# A helical minibinder against bacteriohemerythrin

## How helix 3 sat on the target

The starting design was a 72-residue minibinder that laid its third helix across a mostly helical face of bacteriohemerythrin from a Rhodocyclaceae bacterium. The structures here were computed, and every effect on binding came from a calculation rather than an experiment.

Target: MDERPQFGDEFLVGIDEIDAEHRRLFDIAAQVYDSLDASDAAAAAVTRQAVAELLDYTKTHFTHEEALMEAAAYPELADHRELHNHLISQAHDMEMRVEFGDNYVPVELSHFLYNWLVRHIEVSDKKFGAFVAAQRGQ

Starting design: SLEEARAELEEIIAEVEEAIENADDDVKELLEELKADLEEALKSKNAERIENDANFALYRFMGDYQKKLKAQ

A model of the two together, with the target as the first chain:
């Protein structure tokens, strides 16, 4: 994250519930970014807690998004769910490979999650938004 | 596109292969693990997944490398 995360109109997928949750994810990512200014041990604990919140909310968001896709009969739900499951597996693998209390792991995990989120919205979540819009436009 | 994601990843793998030739033994082991992870990412048929798996491998390598520097 070279700059502070900020939710803008370019990230809107057009589904109010999903857009609100994406905005919340950006807010949590910004909290992680803000915590990186300090270099002491207390700041490291704040960063670790913010990264844990980011991952926890990401999991909650995935569950809700998949439920909306199921309700809409989205044809690509299975592929989309696989992307979500794979990310969660990657995040857990990263946590398991690193010694407990090492400050650089929360930073690297947070950068990975944020970059994943931005790309995932752009490529995959907007496809779902377009599908819903097309159903409404008939 | 899938073709673009694959081509970019193949270029990264070639760069890692060059780095392996010039690396100290400790760093070489980490680079070999990175190369293996990048080659696994090429097996995917989804461009987003190829890109994300390559990023995951790179972030993990950077973390492991920083851990080695601290241990020295």
């Amino acid at each position: 994250m070279d700059e502070r995360p900020q939710f803008g109109d370019e990230f809107l997928v057009g589904i109010d519930e999903i857009d609100a949750e994406h905005r919340r994810l950006f807010d949590i990512a910004a909290q992680v970014y803000d915590s990186l200014d300090a270099s002491d041990a207390a700041a490291a604990a704040v960063t670790r807690q913010a990264v844990a919140e980011l991952l926890d909310y990401t999991k909650t968001h995935f569950t809700h998004e998949e439920a909306l896709m199921e309700a809409a009969a989205y044809p690509e739900l299975a592929d989309h769910r696989e992307l979500h499951n794979h990310l969660i597996s990657q995040a857990h693998d990263m946590e398991m490979r690193v010694e407990f209390g090492d400050n650089y792991v929360p930073v690297e995990l947070s950068h990975f999650l944020y970059n994943w989120l931005v790309r995932h919205i752009e490529v995959s979540d907007k496809k779902f938004g377009a599908f819903v819009a097309a159903q409404r436009g008939q | 596109s899938l073709e673009e994601a694959r081509a970019e990843l193949e270029e990264i793998i070639a760069e890692v292969e060059e780095a392996i030739e010039n690396a100290d033994d400790d760093v070489k082991e980490l680079l070999e693990e990175l190369k293996a992870d990048l080659e696994e990412a090429l097996k995917s048929k989804n461009a987003e997944r190829i890109e994300n798996d390559a990023n995951f491998a790179l972030y993990r390598f950077m973390g492991d490398y920083q851990k080695k520097l601290k241990a020295q």

At one end of the interface, the binder's E48 hydrogen-bonded to the target's H120 and S124, while R49 and E51 formed salt bridges with the target's E82 and R119. In the middle, the binder's F56 and Y59 flanked the target's F112. At the far end, the binder's G63 lay against the target's Y104. Throughout, residues numbered up to 72 belong to the binder, and higher numbers to the target.

## The ends and middle of the contact helix

The first design combined E51Q, Q66R and K70R, and its predicted affinity was higher than that of the start. Q51 replaced the salt bridge to the target's R119 with a hydrogen bond and packing. Q66 had only grazed Y104, and K70 had found no lasting partner. Now both arginines lay against that ring, with R66 pairing with E108 and R70 with D102. Arginine plausibly suited an aromatic ring surrounded by acids, although the gain belonged to the edits together. This became the current lead.

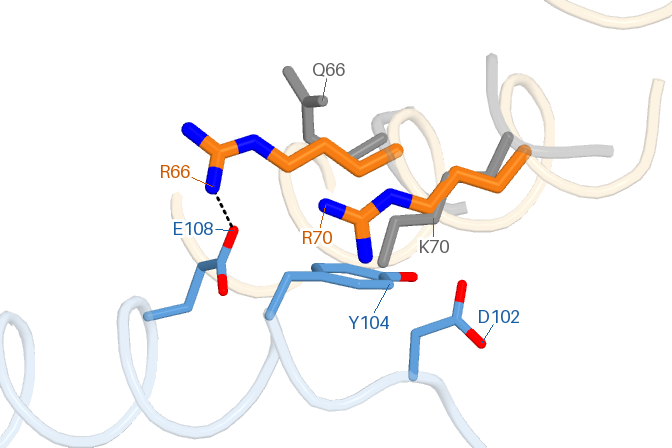
K70R and Q66R near the target's D102, Y104 and E108, with old side chains in gray, new ones in orange and target residues in blue. Throughout, dashed lines are the polar contacts of just the one model drawn; the text follows the consensus of the predictions, so the two can differ.

With L42Y, K43A and F56H, predicted affinity was lower. Positions 42 and 43, in helix 2, made no steady contact with the target before or after. H56 kept much of the phenylalanine's packing and added hydrogen bonds to D93 and the Q90 backbone. However, R66 and R70 came off Y104, which may have outweighed those bonds.

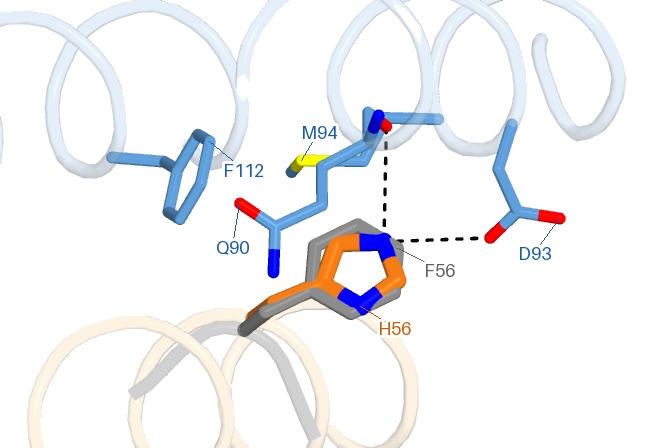
F56H among the target's Q90, D93, M94 and F112.

E48N with F56Y gave a much lower predicted affinity. No reliable bound arrangement emerged, so the new contacts could not be read. The edits had disturbed both the glutamate that reached H120 and S124 and the central ring, and either might have been responsible.

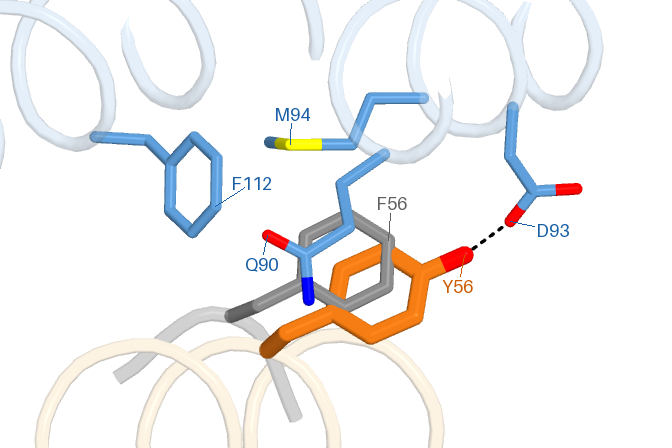
F56Y with the target's Q90, D93, M94 and F112.

Next came M62D, R66G and K67M, which lowered predicted affinity. M62 had only brushed the target's E108, and D62 put a negative charge beside it, though its backbone bonded to Y104. Glycine at 66 gave up the salt bridge and most of the ring contact, while position 67 moved from Y104 to E99. Making the binder less positive probably suited this acidic patch poorly.

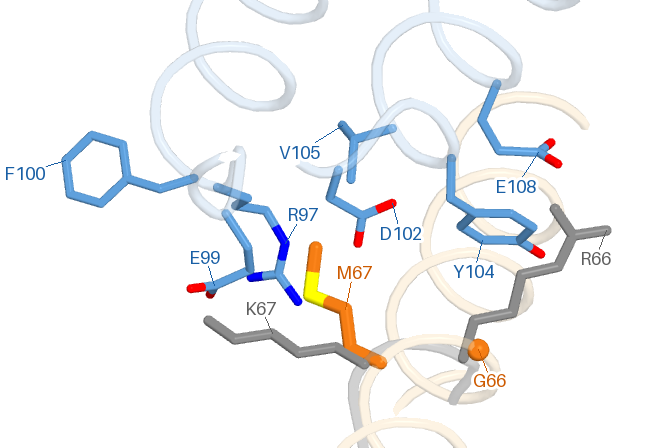
K67M and R66G near the target's E99, D102, Y104 and E108.

Predicted affinity also fell with F56H and R66E. The histidine retained the phenylalanine's packing partners and hydrogen-bonded to D93. E66, in contrast, lost hold of both Y104 and E108. The charge reversal looked the likelier cause, but the edits were not separated.

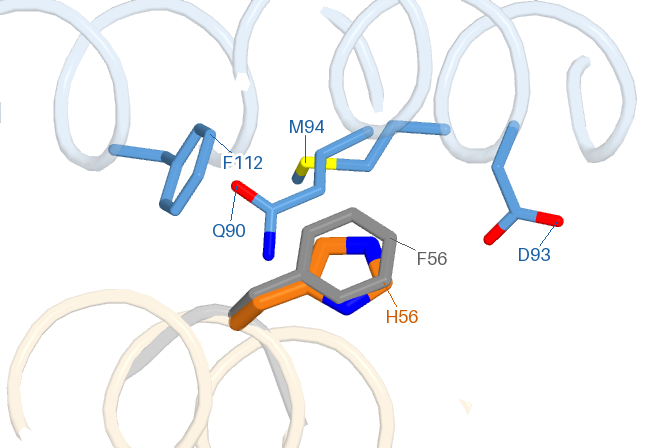
F56H beside the target's Q90, D93, M94 and F112.

The design carrying R49Q, Q51N and G63N came out lower in predicted affinity. Q49 still rested on H86 but lost its hydrogen bond there and the salt bridge to E82. The shorter N51 touched R119 without bonding to it, and N63 made only glancing contacts. These polar partners seemed to need the reach and charge the current lead supplied.

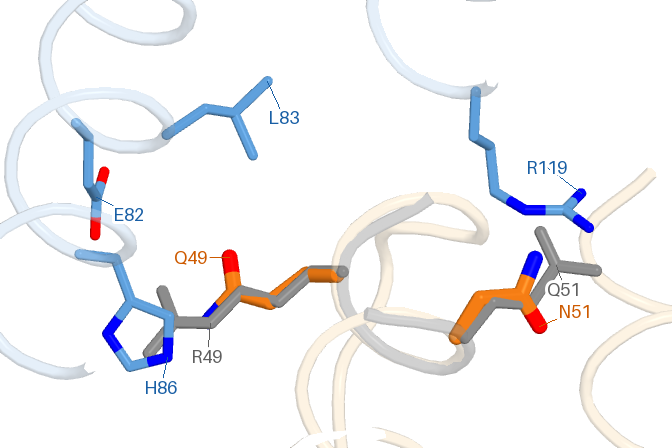
R49Q and Q51N near the target's E82, L83, H86 and R119.

## Around the target's F112 and W116

For F56G with M62Y, predicted affinity was far lower. Glycine left the surface formed by Q90, D93, M94 and F112 almost uncovered, and the binder's R60 lost its salt bridge to D93. Y62 merely skimmed E108, as methionine had. Removing a central side chain, and putting flexible glycine in a helix, probably cost the most.

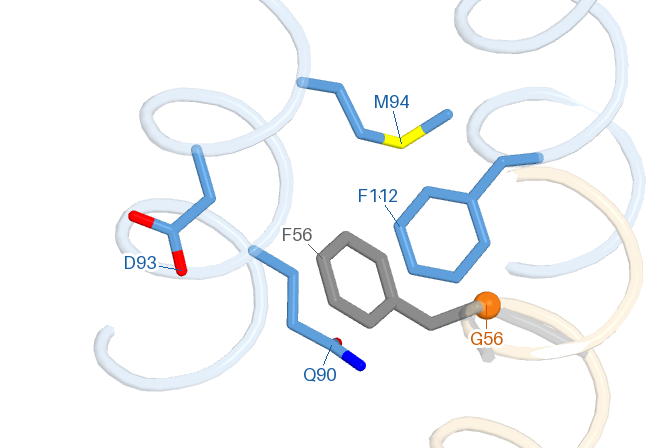
F56G at the target's Q90, D93, M94 and F112.

E48D, N52Y and R70Q together brought a large drop in predicted affinity. The shorter D48 paired with R119 but gave up the hydrogen bonds to H120 and S124. Y52 packed against L83, W116 and R119, losing the asparagine's hydrogen bond to R119. Q70 stayed on Y104 without the salt bridge to D102. The extra packing apparently could not make up for polar losses at both ends.

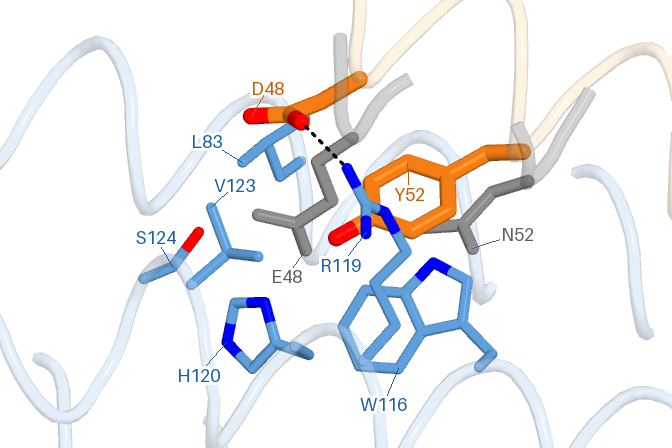
N52Y and E48D near the target's L83, W116, R119, H120 and S124.

F56W and R60H left predicted affinity lower. Tryptophan covered the same target residues as phenylalanine. H60 hydrogen-bonded to R97, relieving a close approach of positive charges but sacrificing the bridge to D93. Farther along, R66 and R70 no longer packed against Y104, so the larger ring may have shifted the helix.

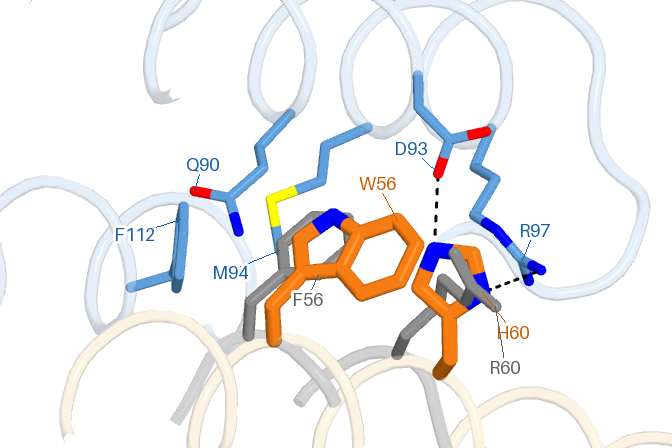
F56W and R60H with the target's Q90, D93, M94, R97 and F112.

When N52G, F56V and Y59K were combined, predicted affinity was much lower. The binder's placement was too uncertain to assign contacts. The edits had removed the side chain resting on W116 and both rings around F112, which presumably stripped away much of the central packing.

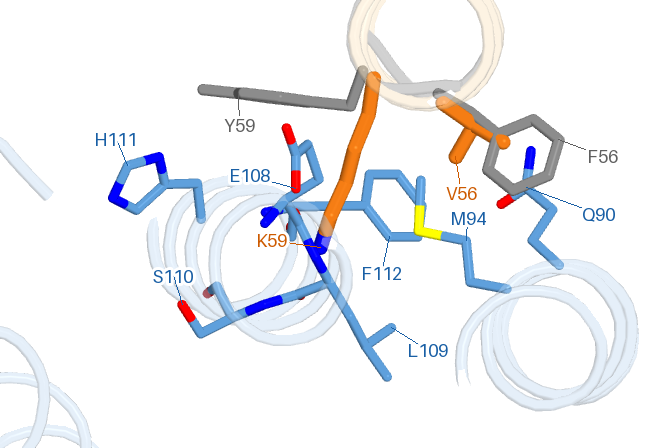
Y59K and F56V, with the variant laid onto the earlier design's pose, near the target's M94, E108, H111 and F112.

The pair E48D and Y59N sent predicted affinity sharply lower. This time D48 kept the bonds to H120 and S124. Y59 had packed against E108, H111 and F112 and hydrogen-bonded to N115, whereas N59 reached only E108. That pointed toward the missing ring, though it did not clear the aspartate.

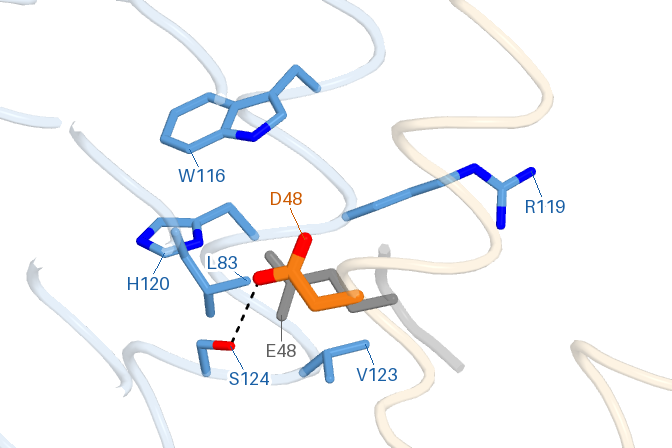
E48D among the target's L83, W116, R119, H120, V123 and S124.

## The surface from Q90 to Y104

F56H with Y59F yielded a higher predicted affinity. Without the hydroxyl, the ring at 59 left H111, F112 and N115 and settled among M94, R97, Y104, V105 and E108, with a backbone hydrogen bond to Y104. H56 packed against Q90, D93 and M94 and hydrogen-bonded to D93. The binder's N55 took over contact with F112, while N52 loosened from W116 and R119.

Histidine at 56 had twice appeared in designs that fell short, so its value may have depended on its companions, here a more hydrophobic ring in a new position. This design became the current lead.

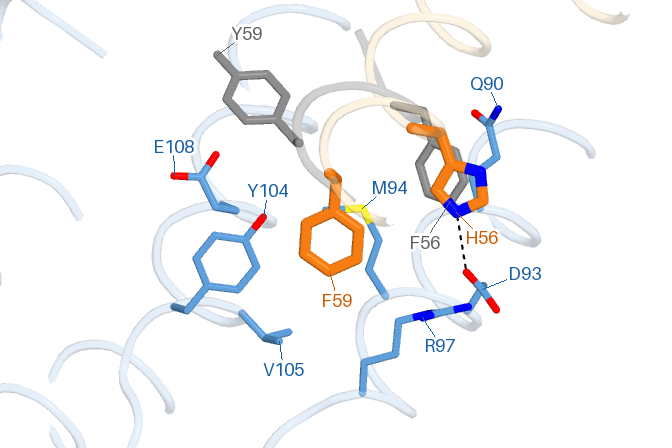
Y59F and F56H with the target's Q90, D93, M94, R97, Y104, V105 and E108.

On that background, F59L and R60A made predicted affinity far lower. The model offered no dependable binding geometry. Leucine lacked the broad ring that had spanned M94 to Y104, and alanine removed the packing against R97. Either loss could have mattered.

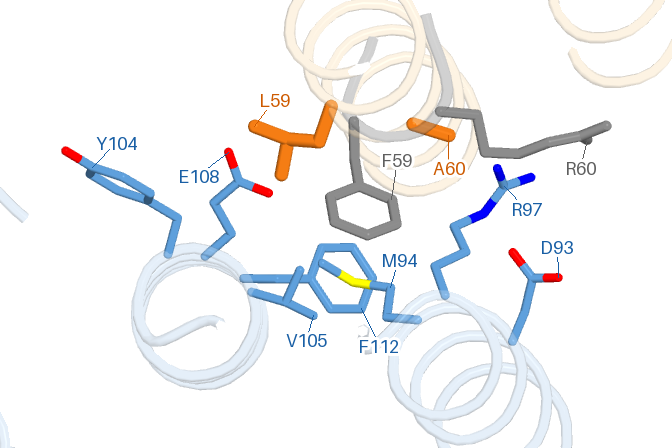
F59L and R60A near the target's D93, M94, R97, Y104 and F112.

Predicted affinity was lower for N52Y with R60H. N52 had been only lightly engaged, while Y52 packed against L83 and W116 and hydrogen-bonded to W116. H60 bonded to D93 and R97, removing the like-charge pairing. The binder's Q51 did lose its bond to R119, but the contacts did not readily explain the decline.

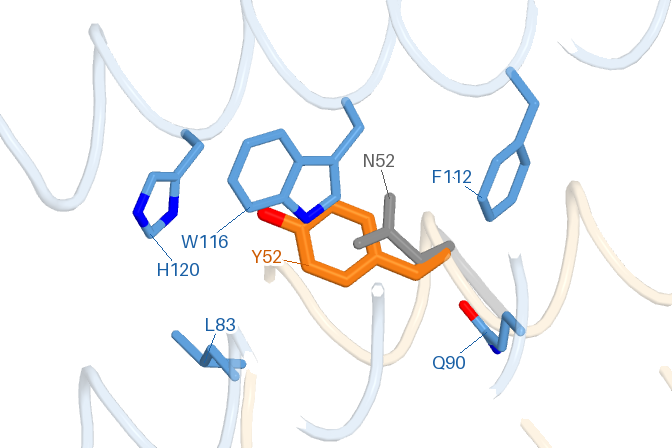
N52Y near the target's L83, Q90, F112, W116 and H120.

N46D and H56L produced a steep fall in predicted affinity, and no trustworthy complex was modelled. N46, in the loop before helix 3, had scarcely touched L83. Leucine could not have reproduced the histidine's side-chain bond to D93, but an effect of the new loop charge remained possible.

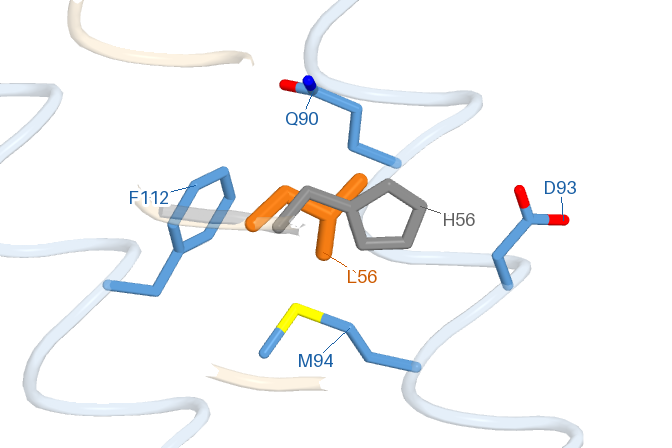
H56L with the target's Q90, D93, M94 and F112.

The design with H56F and M62E had a lower predicted affinity than the current lead. Phenylalanine regained F112 but gave up the hydrogen bond to D93. M62 had been resting on Y104, and E62 lost that contact and approached the negative E108. Repulsion was a plausible contributor, as with D62, so this did not prove that histidine was preferable at 56.

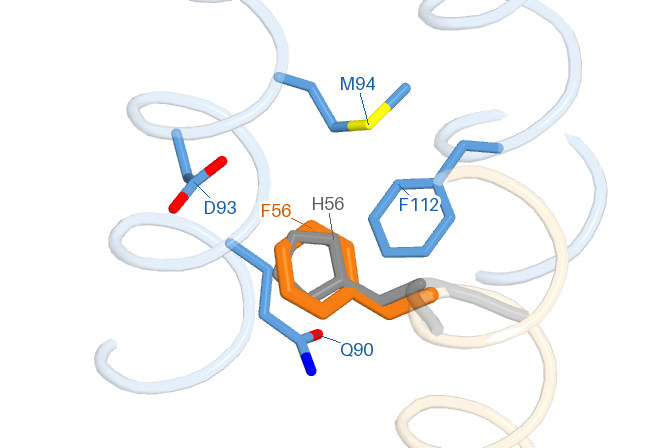
H56F among the target's Q90, D93, M94 and F112.

## The whole interface

The best design overall carried E51Q, F56H, Y59F, Q66R and K70R. Its predicted affinity was higher than that of the start, and its interface was modelled with confidence.

Final design: SLEEARAELEEIIAEVEEAIENADDDVKELLEELKADLEEALKSKNAERIQNDANHALFRFMGDYRKKLRAQ

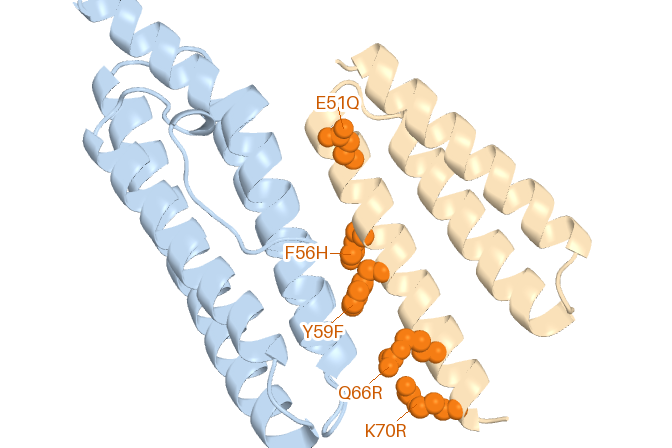
The whole final complex, with the target in pale blue, the binder in pale orange and side chains that differ from the start as orange spheres.

Because edits always came in groups, the preferences at individual positions remained inferences. In the middle, the predictions favored rings at binder positions 56 and 59. The best pairing was a histidine able to bond to the target's D93 and a phenylalanine nestled among M94, Y104 and V105.

At the start of helix 3, they favored long polar side chains: E48 for the target's H120 and S124, R49 for E82 and H86, and Q51 for R119. The binder's D53, never edited, bonded to H86 and Q90. At the other end, they favored methionine at 62 against Y104 and positive residues at 66, 67 and 70, facing the target's acidic E99 and D102.

The predictions argued against losing either central ring, shortening the side chains at 48, 49 and 51, or placing acids at 62 or 66. Designs with added bulk at 52 or 56, or with R60 replaced, also had lower predicted affinity, even when the new side chains appeared to make good contacts.